Biochemist: The target is a NO VEIN domain-containing protein from Streptomyces: MGNDSLGYDFLIHDGDRTLLYEVKASTGDRGEFELGESEVERASHLRPDETYTIVYVTRVLDRTHRRITPLPNPFSAPGLAGYRLVGTAMRLRFELPPR

The starting binder is a nanobody, numbered sequentially along its chain: QVKLEESGGGSVQAGGSLRLSCAASGHTFIILLMGWFRQVPGKEREGVARIEPLLDTPWYADSVRDRFTISQDNAKNTVYLQMNSLKLEDTAIYYCTLRELPSVRSGSSYIVWGQGTQVTVSS

Predicted starting complex, target first:
Amino acid sequence: MGNDSLGYDFLIHDGDRTLLYEVKASTGDRGEFELGESEVERASHLRPDETYTIVYVTRVLDRTHRRITPLPNPFSAPGLAGYRLVGTAMRLRFELPPR
Amino acid sequence: QVKLEESGGGSVQAGGSLRLSCAASGHTFIILLMGWFRQVPGKEREGVARIEPLLDTPWYADSVRDRFTISQDNAKNTVYLQMNSLKLEDTAIYYCTLRELPSVRSGSSYIVWGQGTQVTVSS
Repeated sequence: MGNDSLGYDFLIHDGDRTLLYEVKASTGDRGEFELGESEVERASHLRPDETYTIVYVTRVLDRTHRRITPLPNPFSAPGLAGYRLVGTAMRLRFELPPR
Repeated sequence: QVKLEESGGGSVQAGGSLRLSCAASGHTFIILLMGWFRQVPGKEREGVARIEPLLDTPWYADSVRDRFTISQDNAKNTVYLQMNSLKLEDTAIYYCTLRELPSVRSGSSYIVWGQGTQVTVSS
């Protein structure tokens, strides 16, 4: 059980850096996810020693065929270039790598 | 259960090189961080080099930067530590470590430790 107000699922302290990870998943191969208010707050206000990575899992219920794709912080320069907002919520679309 | 297979340790003269290997196997879901800590007897363990396998991003302790290189083979869940220009002070037990994403949500993950591999540098 995690604390939903944290804005991330997992944290690793590694030396002087803090690695934050947020897991998003799909049962299929769809390249879309929503970011909640706490995730938006956390990802948009990182300290200099922090990183925020989306760990995207496709086909999450299929242990044999699920794939894990690291995606950038949506508020970073690569994130601003690589994501597209869709709909009225913070729903982000991206291109998955070829299988 | 995740298992770490370590190899590559041994003895070498100062200025020499060694290469460590560590392969992860078992019920691995997502490996977030993999690499090495080392311990001189009587001292605390210290980080040496680690890599984020998903991002292929290395980190090095200041004492080994520019002499050691960490790399990986993602297909084999294996990391390698190339240790060049070895010094007497590099003598230690080197422990492969791994942190994985747990199967349930939590605010932290635990470290898996290998059995350790002795590296001895002599003059």

How does it sit?

Structural biologist: Structures and binding changes alike are computed, not measured. The nanobody lies across the target's strands. Its CDR1 touches target I12, D14, Y21, R66 and I68. CDR2 forms salt bridges with target D14 and R17 and brings leucines against T53, V55 and P70, while CDR3 reaches target D4, D9, F10, I12 and V23.

Biochemist: Which way does predicted affinity move with E52V and R105D in the nanobody?

Structural biologist: Sharply downward, with no reliable pose. CDR2's E52 normally pairs with target R17 and hydrogen-bonds to Y21, which valine cannot do. CDR3's R105 pairs with target D4 and D9, which aspartate would probably repel. Either substitution could be responsible.

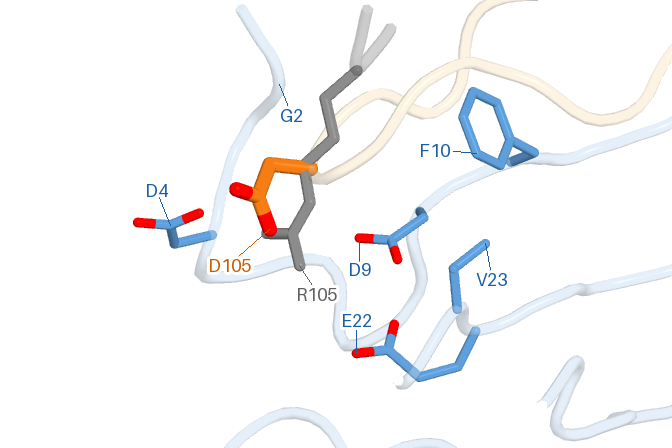
R105D overlaid on the earlier pose near target D4 and D9, with the old side chain gray, the new orange and target residues blue. The close-ups each come from a single predicted structure, whose polar contacts are dashed; only those that persist from model to model count as bonds in the text.

Biochemist: Is the L32D, R99L design predicted to bind better?

Structural biologist: No, far worse, and its placement is uncertain. In the baseline, CDR1's L32 rests on target I12 and Y21, and CDR3's R99 also touches I12. Burying a charge there may be costly, but the substitutions aren't separated.

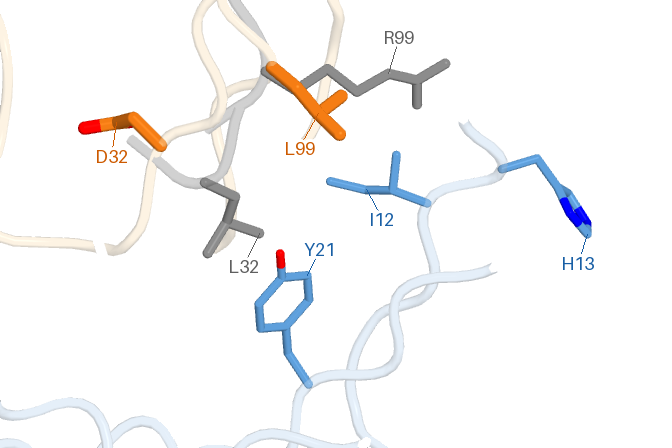
L32D and R99L overlaid on the earlier pose, with target I12, H13 and Y21.

Biochemist: Good or bad for predicted binding: I30E with S106D?

Structural biologist: Very bad; no convincing pose emerges. CDR1's I30 lies against target I68, while CDR3's S106 only grazes target F10. Both substitutions put acids near hydrophobic side chains, a plausible cost.

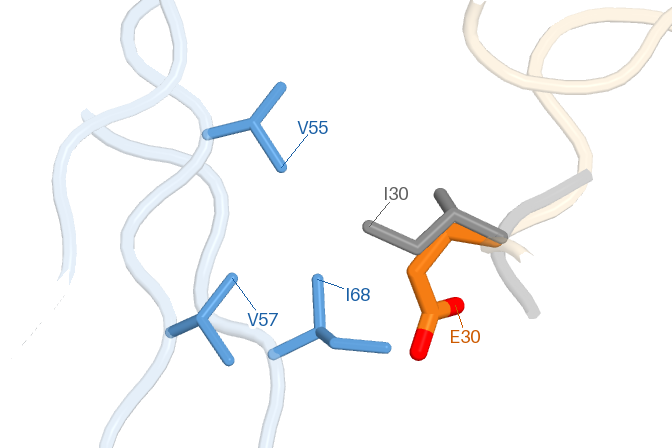
I30E overlaid on the earlier pose, with target V55, V57 and I68.

Biochemist: Do W59Y and R99M improve modelled binding, or are they a liability?

Structural biologist: A large liability, again without a dependable pose. Tyrosine offers target R17 a smaller ring than CDR2's W59, and methionine removes nanobody R99's charge beside target I12. Both designs replacing R99 fare poorly, but each carries another substitution.

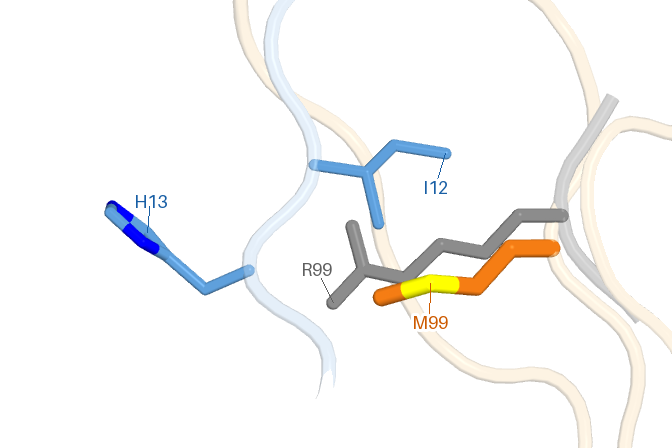
R99M with target I12 and H13.

Biochemist: Where does I30L take predicted affinity?

Structural biologist: Downward. Leucine still touches target I68, which nanobody F29 now reaches too, but nanobody L101 loses target V23. Isoleucine's branching may seat the loop better.

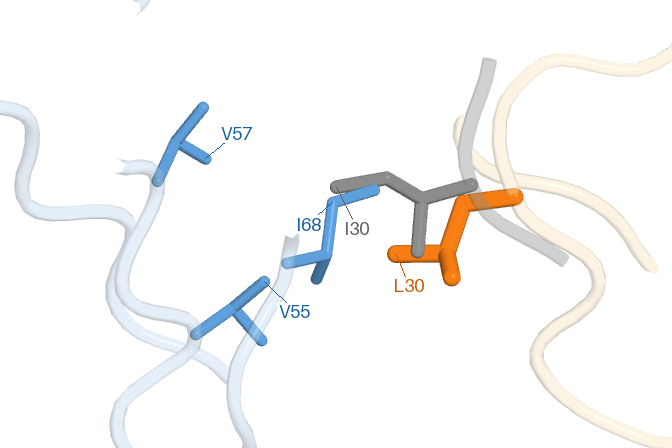
I30L with target V55, V57 and I68.

Biochemist: Is L101W predicted to make a better binder?

Structural biologist: No, a much worse one, with no settled pose. CDR3's L101 fits against target F10 and V23. Tryptophan is also hydrophobic, so I suspect it is too bulky.

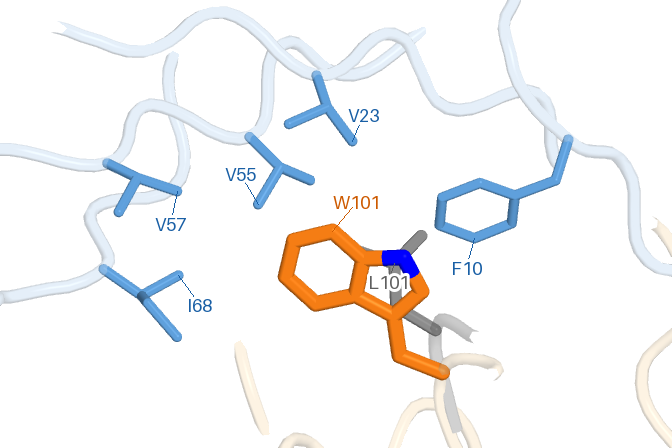
L101W with target F10, V23, V55, V57 and I68.

Biochemist: Are T57R and P102I good or bad for predicted binding?

Structural biologist: Very good, and they become the baseline. CDR2's T57 has no lasting contact, whereas arginine reaches target T51 and hydrogen-bonds to it, despite the positive R17 nearby. In CDR3, isoleucine gives up proline's contact with target F10.

Nanobody I30, L33 and W59 gain target V55, L19 and G15 respectively, while L101 loses target V23 and R105 its salt bridge to D9. Arginine's reach is a tempting explanation, but the substitutions come together.

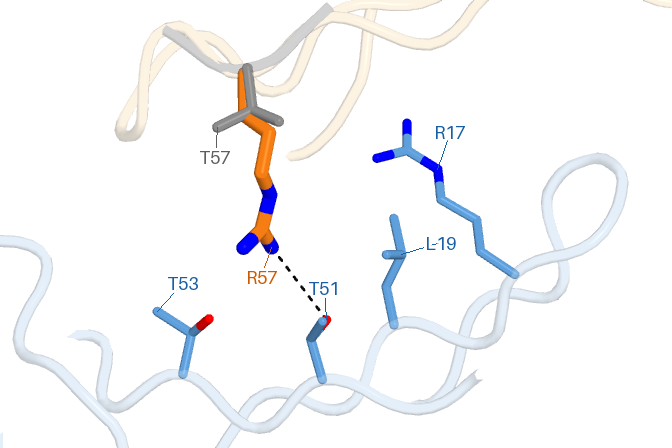
T57R with target R17, L19, T51 and T53.

Biochemist: Is F29Y a predicted improvement or a liability?

Structural biologist: A liability. CDR1's F29 touches target R66 and I68; tyrosine keeps only I68. The pose shifts, making some new contacts but pulling nanobody I30 off target V55 and L32 off I12. The hydroxyl may be awkward to accommodate.

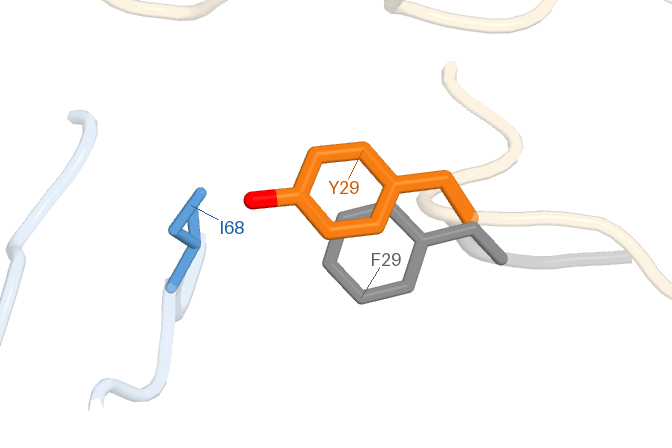
F29Y with target I68, the old binder overlaid on the new pose.

Biochemist: Which direction does predicted affinity go with R57H?

Structural biologist: Steeply downward. Histidine loses the hydrogen bond to target T51 and only brushes T51 and R17. The nanobody shifts, with F29 leaving target R66, and I30 and L54 leaving V55. Arginine's reach apparently outweighs any repulsion from R17.

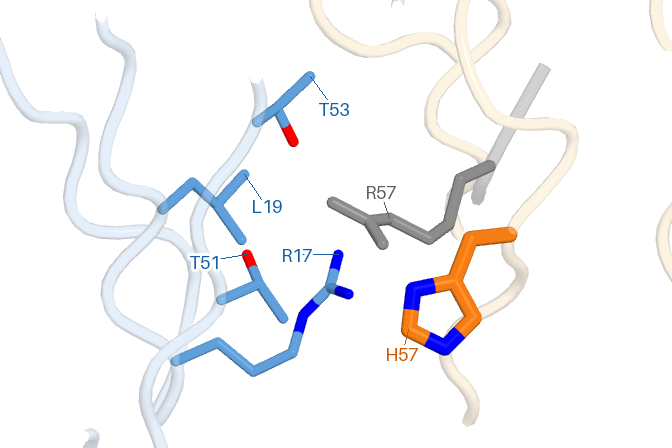
R57H with target R17, L19, T51 and T53.

Biochemist: Is the L33I design predicted to bind better?

Structural biologist: No, worse. Either CDR1 side chain touches target D14 and L19, but the pose moves. Despite gains elsewhere, nanobody F29, I30 and L32 lose target R66, V55 and I12 respectively. Branching nearer the backbone may disturb the loop's fit.

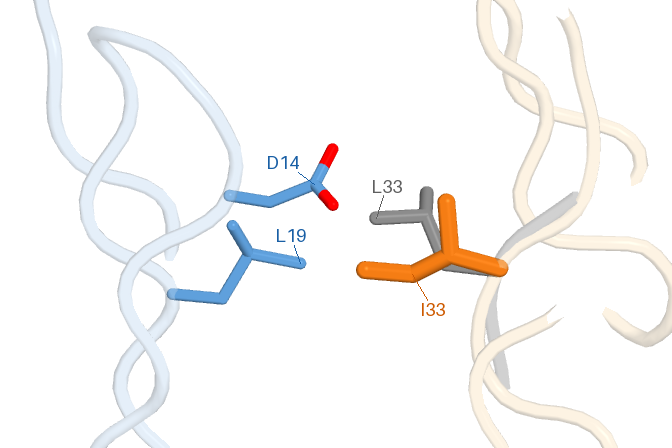
L33I with target D14 and L19, the old binder overlaid on the new pose.

Biochemist: Good or bad in the predictions: E52D with S108L?

Structural biologist: Very bad, leaving no trustworthy pose. Aspartate keeps nanobody E52's charge but shortens its reach toward target R17 and Y21. Leucine adds bulk where CDR3's S108 skims target F10. This design cannot apportion the loss.

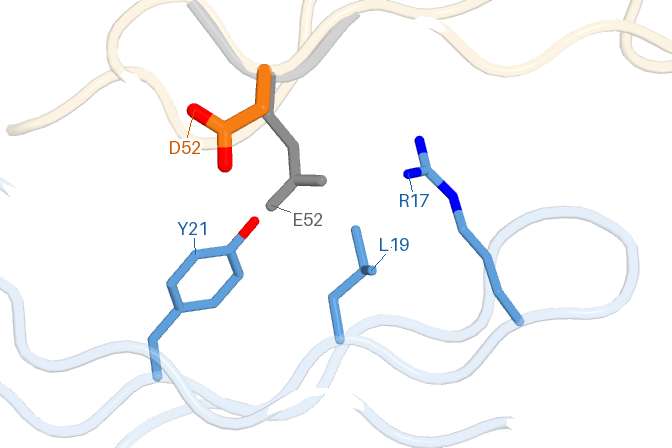
E52D overlaid on the earlier pose, with target R17, L19 and Y21.

Biochemist: Does S109L help or hinder modelled binding?

Structural biologist: It helps, and joins the baseline. CDR3's serine touches target F10; leucine spans F10 and I12, and nanobody L33 also gains I12. It probably covers this hydrophobic patch more fully.

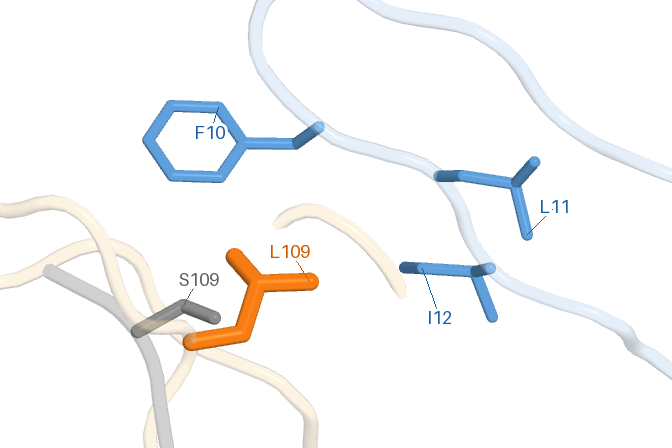
S109L with target F10, L11 and I12.

Biochemist: How does predicted affinity move with E52D alone?

Structural biologist: Far downward, and the pose becomes unreliable. Charge alone is evidently insufficient. Glutamate's extra methylene probably lets it bridge target R17 and Y21 while lying against L19.

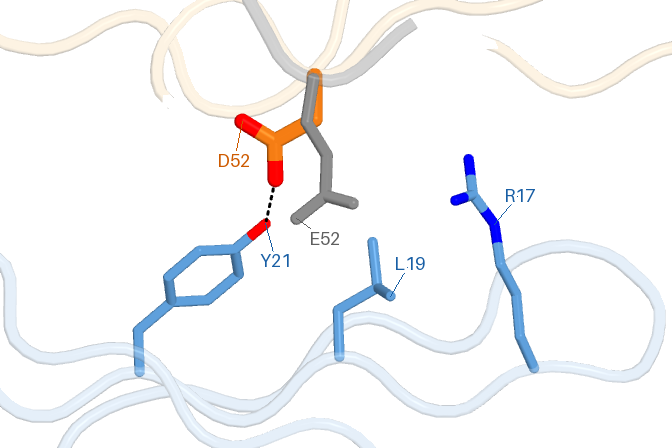
E52D with target R17, L19 and Y21.

Biochemist: Do F29Y and L32V together make a better predicted binder?

Structural biologist: No, a far worse one. Tyrosine now keeps target R66 but loses I68. Valine holds target I12 and touches F10, but gives up Y21. Nanobody W59 also loses its hydrogen bond to target D16. Valine may be too short, although F29Y already carries a predicted cost alone.

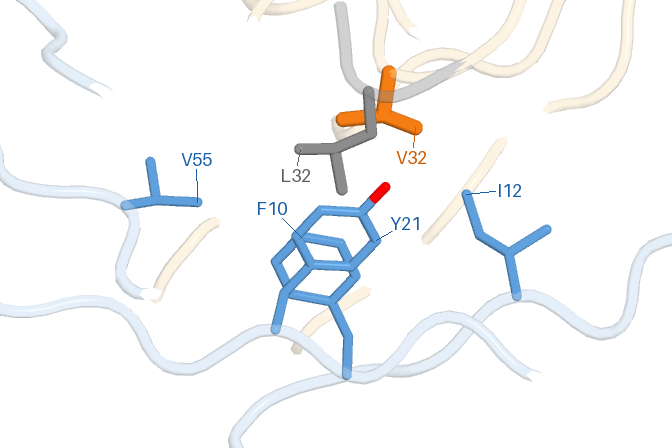
L32V with target F10, I12, Y21 and V55.

Biochemist: Is S108R good or bad for computed binding?

Structural biologist: Neither, so the baseline keeps serine. Both side chains merely graze target F10, suggesting that arginine finds no useful partner. Nanobody V104 loses target V57 without evident cost.

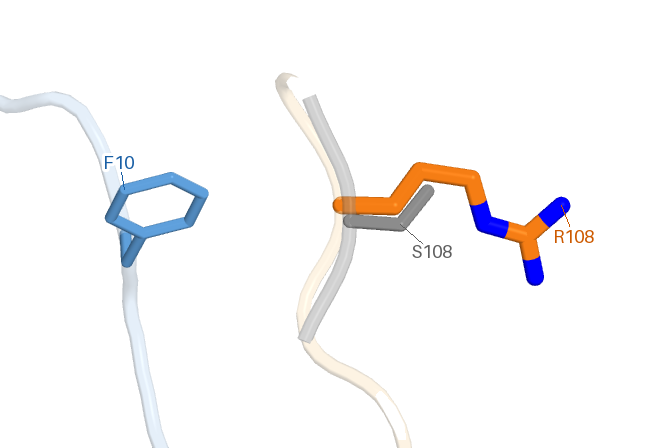
S108R with target F10.

Biochemist: Do I102P and I111T improve predicted binding, or are they a liability?

Structural biologist: They improve it, and both are kept. Neither CDR3 position holds a persistent target contact before or after. Nanobody F29 gains target V57, while I30, L33 and V104 lose target V55, L19 and V57 respectively. These contacts don't explain the gain; an effect on loop shape is possible.

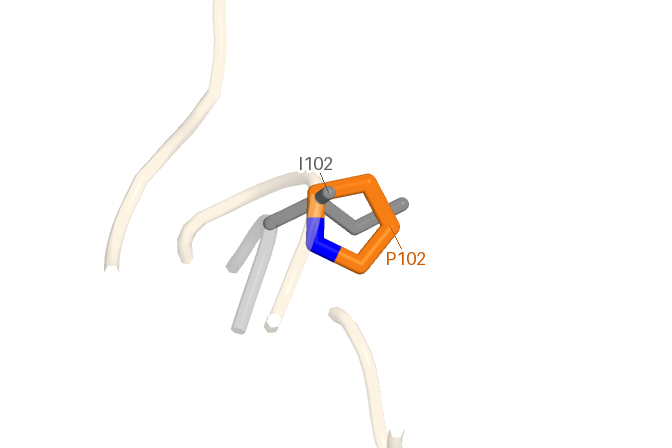
I102P, with no target residue close enough to draw.

Biochemist: Which design comes out best overall?

Structural biologist: That one, carrying T57R, S109L and I111T, with the original P102 restored. It has a confident modelled interface and is predicted to bind far better than the start: QVKLEESGGGSVQAGGSLRLSCAASGHTFIILLMGWFRQVPGKEREGVARIEPLLDRPWYADSVRDRFTISQDNAKNTVYLQMNSLKLEDTAIYYCTLRELPSVRSGSLYTVWGQGTQVTVSS

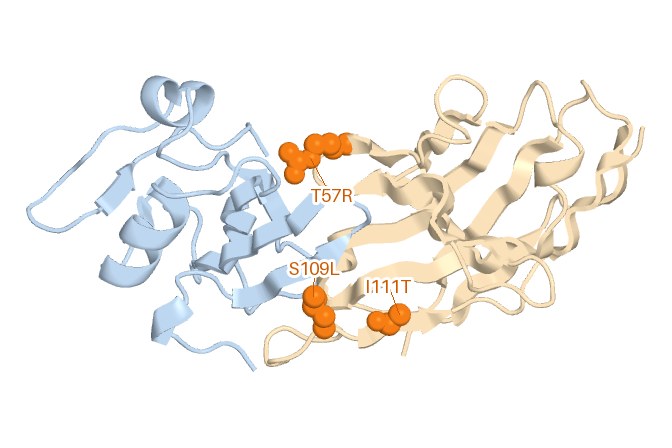
The final complex, target pale blue and nanobody pale orange, with side chains differing from the start as orange spheres.

Biochemist: What does this target want from a binder?

Structural biologist: The predictions favor closely fitted hydrophobic side chains: nanobody F29 and I30 against target I68, L33 beside target I12 and D14, and L101 and L109 over target F10. They also favor long polar side chains, with nanobody E52 reaching target R17 and Y21, and R57 reaching target T51.

Nanobody L32, W59 and R99 contribute contacts, but their substitutions are never isolated. R50's salt bridge to target D14 and the packing of L54 and L55 around target P70 persist untested.

The predictions argue against shortening nanobody E52 or R57, putting tryptophan at 101 and, more tentatively, placing acids against the hydrophobic patches. Even F29Y, I30L and L33I lower predicted binding, so shape appears to matter alongside chemical class.